Student: The target is a DUF433 domain-containing protein from Corynebacterium, possibly just one domain of it, and the binder is an antibody Fv.

Target sequence: MTRFDRITADPAILGGKPHIRGLRISVSMIAEMVAGGKTIDTILDEYPYLDRDDIHQALSYTAALADKEYYLDTQRPA

Starting design: VH: QVQLQESGPGLVAPSQSLSITCTVSGFSLTRSAVNWVRQPPGKGLEWLGMILASGETFYNSALKSRLSISKDNSKSQVFLKMNSLHTDDTARYYCARMKGQKSDYWGQGTTVTVSS VL: DIVLTQSPASLSASVGETVTITCRASGNAYKRLAWYQQKQGKSPQLLVYYASKLADGVPSRFSGSGSGTQYSLKINSLQPDDFGSYYCQHNLEISTFGGGTKLEIK

This is the structural model for those sequences.
């Protein structure tokens, strides 16, 4: 099953970009906020519908992509 | 010191519009969301909507067609507008700061009576 | 939208007793469940957020618990100041409140 149970992808939401639990906030938006210097607490203040675990998973997902690990539920040859 | 204070019209006729201002101090509207909640006399709390630090808004599904929330960050003010008032809209209206996942500071509320 | 069913609607208890108020969600609330106390004529005051975290300054005799669709607020050793109304709230993009529980002195 997925390591990233809070990460979803739906073509109807944000053009299919990985996002949080069906919400209109993408993994990349969260990663950019952290890269820009925002703390997790600041992000939670600005987007109060997020949980701390959402932010942790978004960052872990980003790291997995950078590490050549691909966990999106995309088609893989069996 | 975090404070919120609501200011509204008191008495409004049915079918008219309601405008309430929440003036905040001790925190920035560019950093925190604000909720609006009302309470009819003798009844429970009803969430109306929320405005995020970004300015994005969310509304109670049953009231969405009549509600508008906006803000002016430089004036530290959040605005609630409700159209097409009914007598059932008589209530005490509150604004509250949303810090992270908690609504920790509330205004005193302002009473709005909708009566002909 | 999540509908919250709060029970009981009213409760009578004596100082020193322990009481439990429940809040049932119509779907999984994922611990995004808060509890508020409201005394007559006053604004609500946050007691618990994220199901079990105490707000600043709240006495430890208050505790929240639950997951999924079932949540509760427990008040140990009731004090005279604890009588009033209690509300649960689910908060996401859309928020909803429970119907309230009025806690009265016996």
């Amino acid at each position: 099953m997925t390591r990233f149970d809070r990460i979803t992808a739906d073509p109807a939401i944000l053009g299919g970009k990985p996002h949080i639990r069906g919400l209109r906030i993408s993994v990349s938006m969260i990663a950019e906020m952290v890269a820009g210097g925002k703390t997790i607490d600041t992000i939670l203040d600005e987007y109060p519908y997020l949980d701390r675990d959402d932010i942790h998973q978004a960052l872990s997902y980003t790291a997995a992509l950078a590490d050549k690990e691909y966990y999106l539920d995309t088609q893989r040859p069996a | 010191q975090v404070q919120l204070q609501e200011s509204g019209p008191g008495l409004v006729a049915p079918s008219q519009s309601l405008s309430i201002t929440c003036t905040v101090s001790g925190f920035s509207l560019t950093r925190s969301a604000v909720n609006w909640v009302r309470q009819p006399p003798g009844k429970g709390l009803e969430w109306l909507g929320m405005i995020l630090a970004s300015g994005e808004t969310f509304y109670n599904s049953a009231l969405k067609s009549r509600l508008s929330i906006s803000k002016d960050n430089s004036k530290s003010q959040v605005f609630l507008k409700m159209n097409s008032l009914h007598t059932d809209d008589t209530a005490r209206y509150y604004c509250a700061r949303m810090k992270g996942q908690k609504s920790d500071y509330w205004g005193q509320g302002t009473t709005v009576t909708v009566s002909s | 939208d999540i509908v919250l069913t709060q029970s009981p609607a009213s409760l009578s208890a004596s100082v020193g007793e322990t009481v439990t108020i429940t809040c049932r969600a119509s779907g999984n609330a994922y611990k995004r469940l808060a509890w508020y106390q409201q005394k007559q004529g006053k604004s609500p005051q946050l007691l618990v957020y994220y199901a079990s975290k105490l707000a600043d300054g709240v006495p430890s005799r208050f505790s929240g618990s639950g997951s999924g669709t079932q949540y509760s607020l427990k008040i140990n050793s009731l004090q005279p100041d604890d009588f009033g109304s209690y509300y649960c709230q689910h908060n996401l993009e859309i928020s909803t409140f429970g119907g309230g529980t009025k806690l009265e002195i016996k």

How does it sit?

Tutor: Every structure and binding change here comes from computer prediction, with nothing measured at the bench. Numbering runs sequentially along each chain; antibody residues are labelled heavy or light, and the rest are the target's.

Heavy A33, M50, L52 and M98 gather around target P48, while heavy F58 and light E93 rest against Y49. Heavy K99 forms a salt bridge with D45, and heavy Q101, light R32 and light Y50 converge on D51. This design is our first baseline.

Student: Heavy T30, in CDR-H1, only grazes target E46. Judge heavy T30D: does predicted binding drop?

Tutor: No, it holds steady. Aspartate also just brushes E46, probably too distant for its charge to matter.

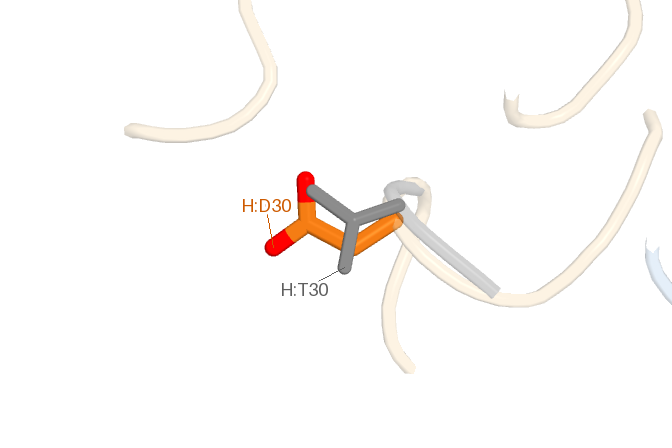
Heavy T30D, with no target residue near enough to draw; close-ups show old side chains in gray, new ones in orange and target residues in blue. The close-ups each come from a single predicted structure, whose polar contacts are dashed; the text goes by what most predictions agree on, which may be fewer bonds.

Student: Heavy R31 hydrogen-bonds to T42, and light Y50 packs against D51. Which way, if any, would heavy R31Y with light Y50F move binding?

Tutor: Downward, in the prediction. The new tyrosine merely skims D45 and E46. The phenylalanine still meets D51, but that aspartate loses its hydrogen bond with heavy Q101 and its salt bridge with light R32. Weaker polar pairing may be the cost, though neither mutation can be singled out.

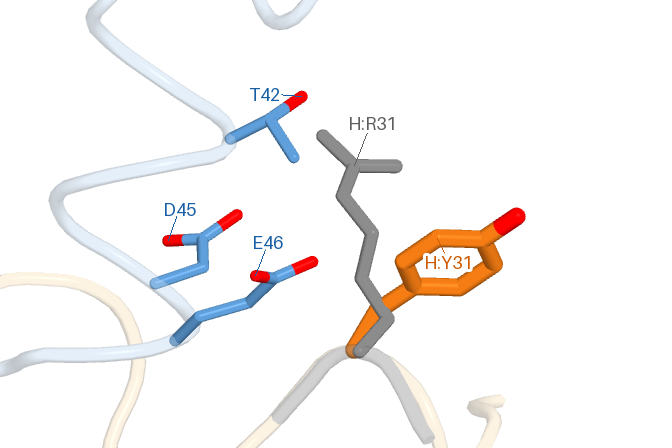
Heavy R31Y with target T42, D45 and E46.

Student: Light L92, in CDR-L3, barely reaches R21 and Y49. Give me a call on light L92R: keep, cut, or indifferent?

Tutor: Indifferent; modelled binding is flat. Arginine packs against L23 and hydrogen-bonds to the R21 backbone, but sits near R21's positive charge, and heavy Q101 loses its bond to D51. Gains and losses may cancel.

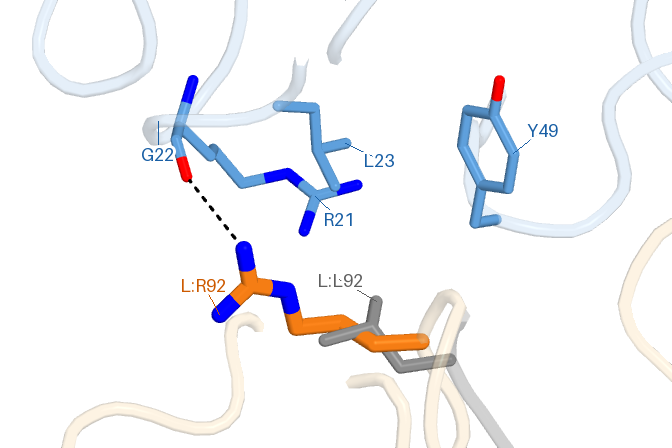
Light L92R with target R21, G22, L23 and Y49.

Student: Take heavy R31Y again, at the T42 contact, now with light L92D beside R21 and Y49. Does predicted binding drop?

Tutor: No, it stays level. The tyrosine again skims D45 and E46, and the aspartate rests on L23. Heavy R31Y is tolerable in this pairing, which casts suspicion on light Y50F for the earlier decline without proving it.

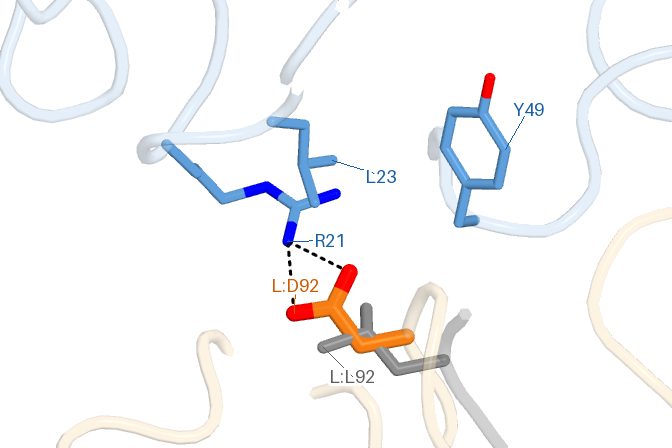
Light L92D with target R21, L23 and Y49.

Student: Heavy Q101 hydrogen-bonds to D51 and the L50 backbone. Light R32 bonds to the P48 and L50 backbones, packs against Y49 and salt-bridges D51. Where would heavy Q101W plus light R32M take binding?

Tutor: Steeply downward, as computed. No reliable pose emerges, so there are no new contacts to read. Replacing two polar partners of D51 with hydrophobic side chains may be too disruptive, but this design cannot apportion the blame.

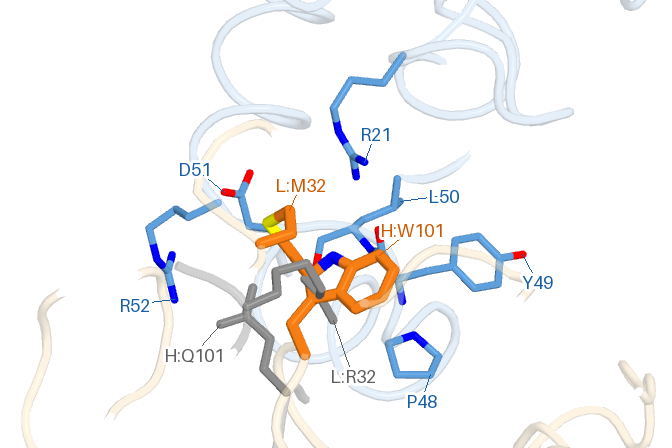
Heavy Q101W and light R32M with target R21 and P48 through R52.

Student: Back to heavy T30, on the fringe of E46. What is your call on heavy T30R?

Tutor: Indifferent; predicted binding is about the same. Arginine forms no salt bridge with E46, so neither charge seems useful here.

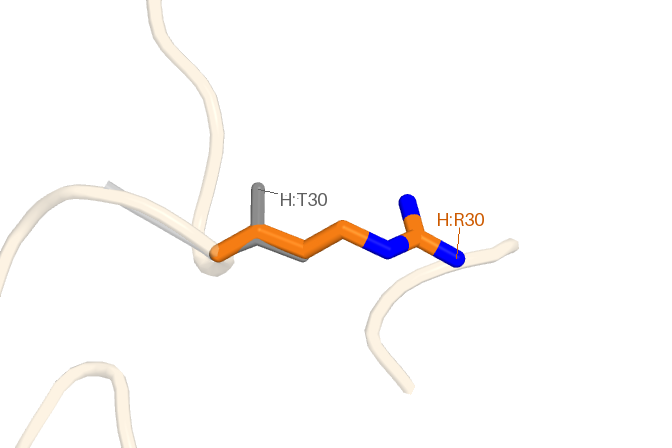
Heavy T30R, with no target residue within drawing range.

Student: Heavy M98, in CDR-H3, packs against P48. Judge heavy M98K: does binding drop?

Tutor: Yes, it is predicted to drop. Lysine still touches P48, so the contacts alone don't explain it. A plausible reason is the cost of tucking a charge against a nonpolar proline ring, where methionine sits comfortably.

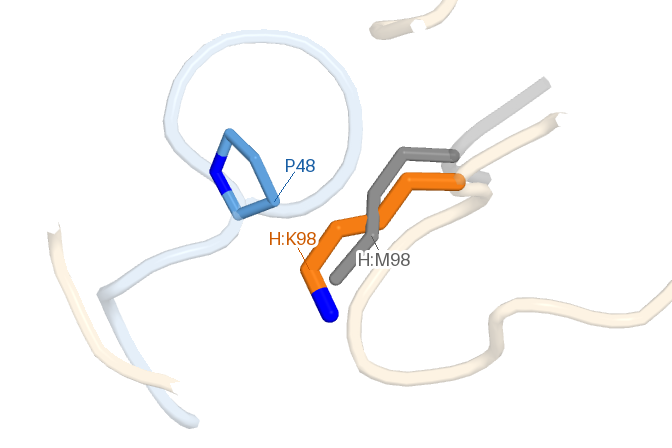
Heavy M98K with target P48.

Student: Heavy F58 leans on Y49, and light L92 grazes R21 and Y49. In what direction would heavy F58P with light L92K move binding?

Tutor: Neither; the prediction stays put. Proline makes no lasting target contact, while lysine meets L23 and hydrogen-bonds to the R21 backbone. Either the aromatic contact is dispensable or the lysine compensates.

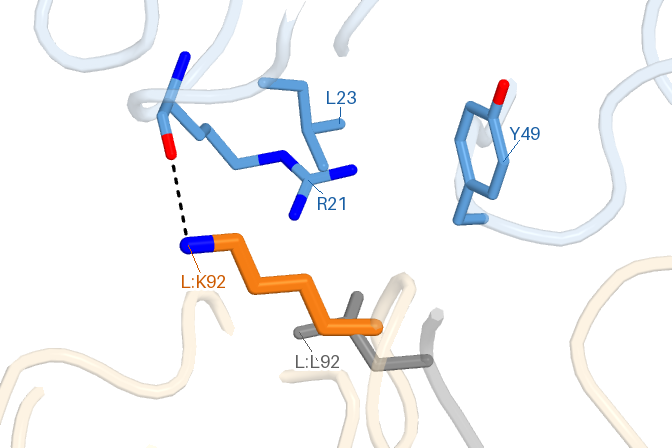
Light L92K with target R21, L23 and Y49.

Student: And heavy T30L, at that glancing contact with E46: keep, cut, or indifferent?

Tutor: Indifferent; expected binding is flat. Leucine hardly touches E46 either. With acidic, basic and hydrophobic replacements behaving alike, this position seems to lie outside the working interface.

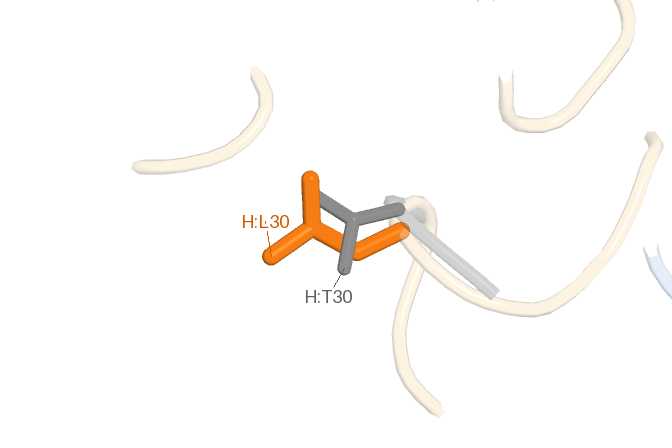
Heavy T30L, with no target residue close enough to show.

Student: Now judge heavy Q101W alone, replacing the glutamine that bonds to D51 and the L50 backbone. Does binding drop?

Tutor: Yes, the predicted drop is large. Tryptophan packs along Y49, L50 and D51 and bonds to the P48 and Y49 backbones, but the pose shifts. Heavy A53 leaves E46, heavy F58 leaves Y49, and heavy G100 loses its backbone bond to D45. The ring is probably too bulky, and it does harm even without light R32M.

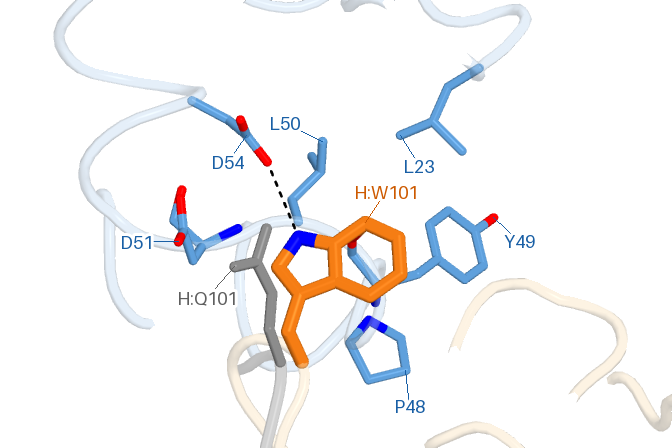
Heavy Q101W, with the old binder laid onto the new pose, beside target L23, P48 through D51, and D54.

Student: Heavy S32 barely meets D45, and heavy Q101 still has those bonds to L50 and D51. Which way would heavy S32D with heavy Q101L move binding?

Tutor: Upward, by prediction, and this pair becomes the baseline. Leucine packs along Y49, L50 and D51, with a backbone-to-backbone hydrogen bond to P48. Heavy M50 and L52 gain packing against Y49, although heavy F58 loses it. Leucine may fit this surface where tryptophan crowds it. The new aspartate sits near D45, a like charge with no obvious benefit, but neither mutation is tested alone.

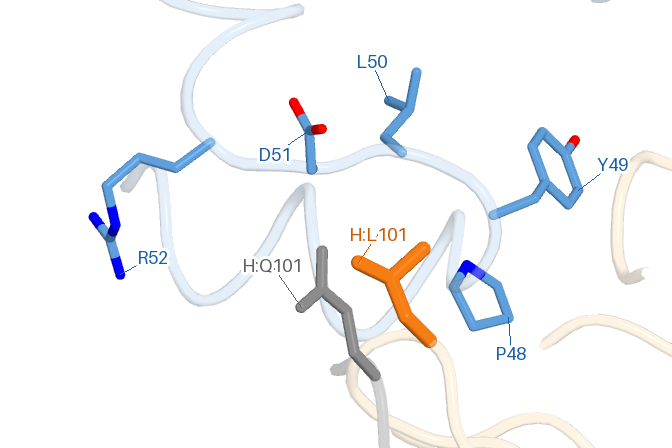
Heavy Q101L with target P48, Y49, L50, D51 and R52.

Student: In this baseline, light Y30 of CDR-L1 lies against R21 and G22. Your call on light Y30T?

Tutor: Cut; predicted binding worsens sharply, and no dependable pose remains. Threonine likely cannot replace the broad ring covering that target loop, which may brace the light chain.

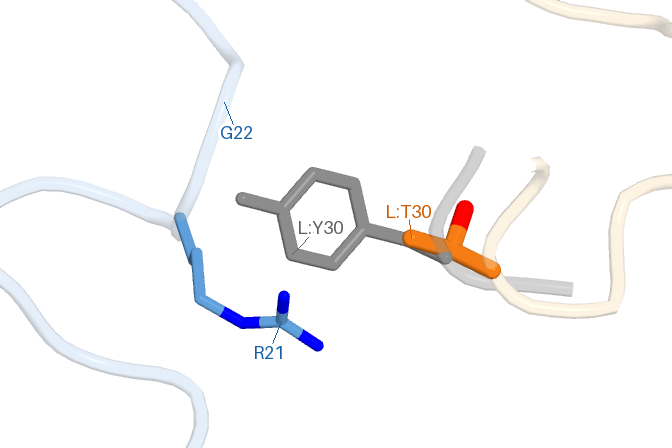
Light Y30T with target R21 and G22.

Student: Light K53, in CDR-L2, has no consistent target contact. Judge light K53R: does binding drop?

Tutor: No, modelled binding climbs, and the mutation joins the baseline. Arginine forms a salt bridge with D51, while light Y50 gives up a hydrogen bond to that residue. Arginine's longer reach and forked tip probably engage the carboxylate better than lysine can.

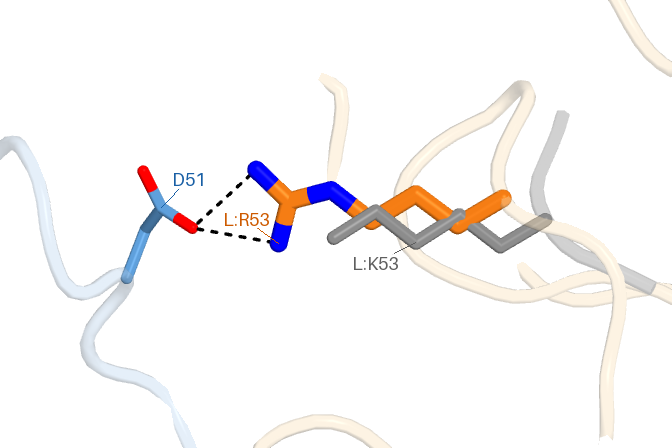
Light K53R with target D51.

Student: Heavy S54 has no stable contact, and heavy G100 just brushes L44 and P48. In what direction would heavy S54L with heavy G100R move binding?

Tutor: Upward in the prediction, so both enter the baseline. Leucine packs against E46. Arginine lies along D41 and L44, bonds to the D41 backbone and salt-bridges both D41 and D45. A long positive side chain suits that acidic helix, apparently despite nearby R52 and heavy R31 losing its packing on T42 and D45. Still, the credit belongs to the pair.

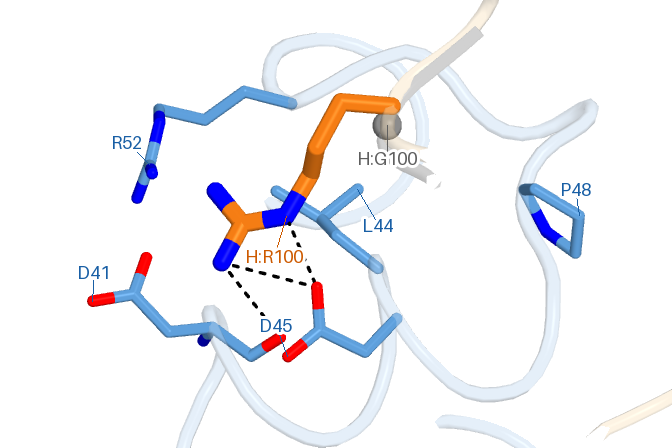
Heavy G100R with target D41, L44, D45, P48 and R52.

Student: With heavy R100 bridging D41 and D45, what is your call on heavy R100K?

Tutor: Indifferent; computed binding is flat, and arginine stays. Lysine keeps the packing on D41 and L44 and the salt bridge to D45, but forms neither bond to D41. Length and positive charge may be what count.

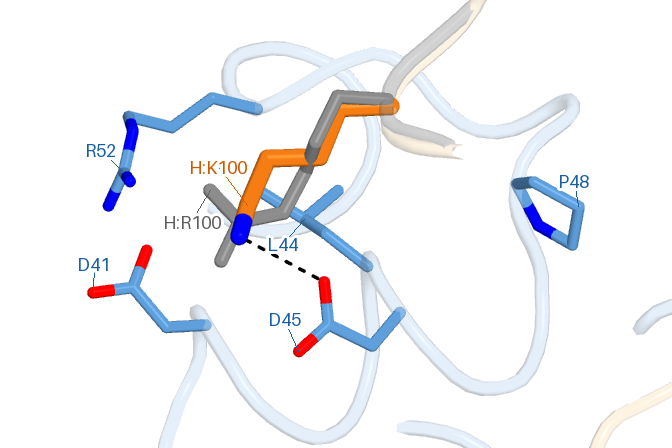
Heavy R100K with target D41, L44, D45, P48 and R52.

Student: Light R53 salt-bridges D51, and light N91 grazes Y49. Judge light R53V with light N91I: does binding drop?

Tutor: Yes, predicted binding falls. Isoleucine packs against Y49, but valine holds no target contact, and light Y30 loses G22 while light Y50 loses a bond to R6. The missing salt bridge is a likely cause, given the gain from light K53R, though isoleucine may contribute.

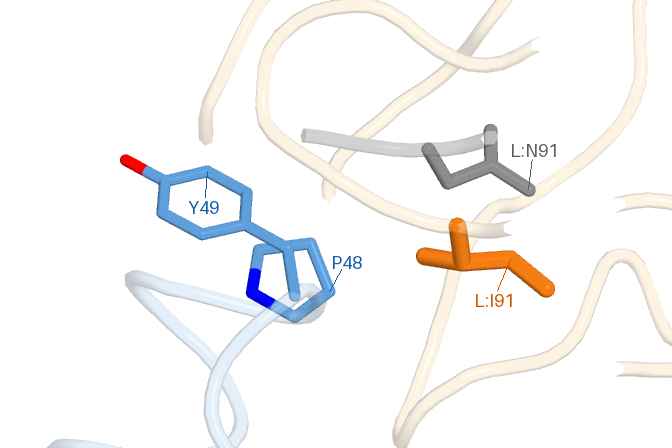
Light N91I with target P48 and Y49.

Student: Which design comes out best overall?

Tutor: The one carrying heavy S32D, S54L, G100R and Q101L with light K53R. It is predicted to bind far better than the start, with a confidently modelled interface.

Final design: VH: QVQLQESGPGLVAPSQSLSITCTVSGFSLTRDAVNWVRQPPGKGLEWLGMILALGETFYNSALKSRLSISKDNSKSQVFLKMNSLHTDDTARYYCARMKRLKSDYWGQGTTVTVSS VL: DIVLTQSPASLSASVGETVTITCRASGNAYKRLAWYQQKQGKSPQLLVYYASRLADGVPSRFSGSGSGTQYSLKINSLQPDDFGSYYCQHNLEISTFGGGTKLEIK

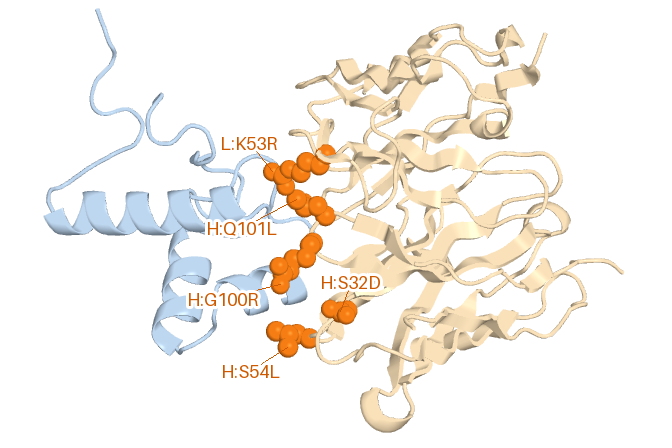
The whole final complex, with the target pale blue, the binder pale orange and side chains that differ from the start as orange spheres.

Student: So what does this target want from a binder?

Tutor: The predictions favor nonpolar packing around P48 and Y49, flanked by positive charges. At the center, that means methionine at heavy 98 and a moderately sized side chain such as leucine at heavy 101, supported by heavy A33, M50 and L52. On the acidic flanks, they favor arginine or lysine at heavy 100 for the D41–D45 helix, alongside heavy K99, and arginine at light 53 for D51. Light Y30 should keep its ring against R21 and G22.

They disfavor tryptophan at heavy 101, lysine at heavy 98 and threonine at light 30, and suggest caution about removing polar groups from light R32, Y50 and R53. Heavy 30 and light 92 appear tolerant, with little to gain from the replacements tried.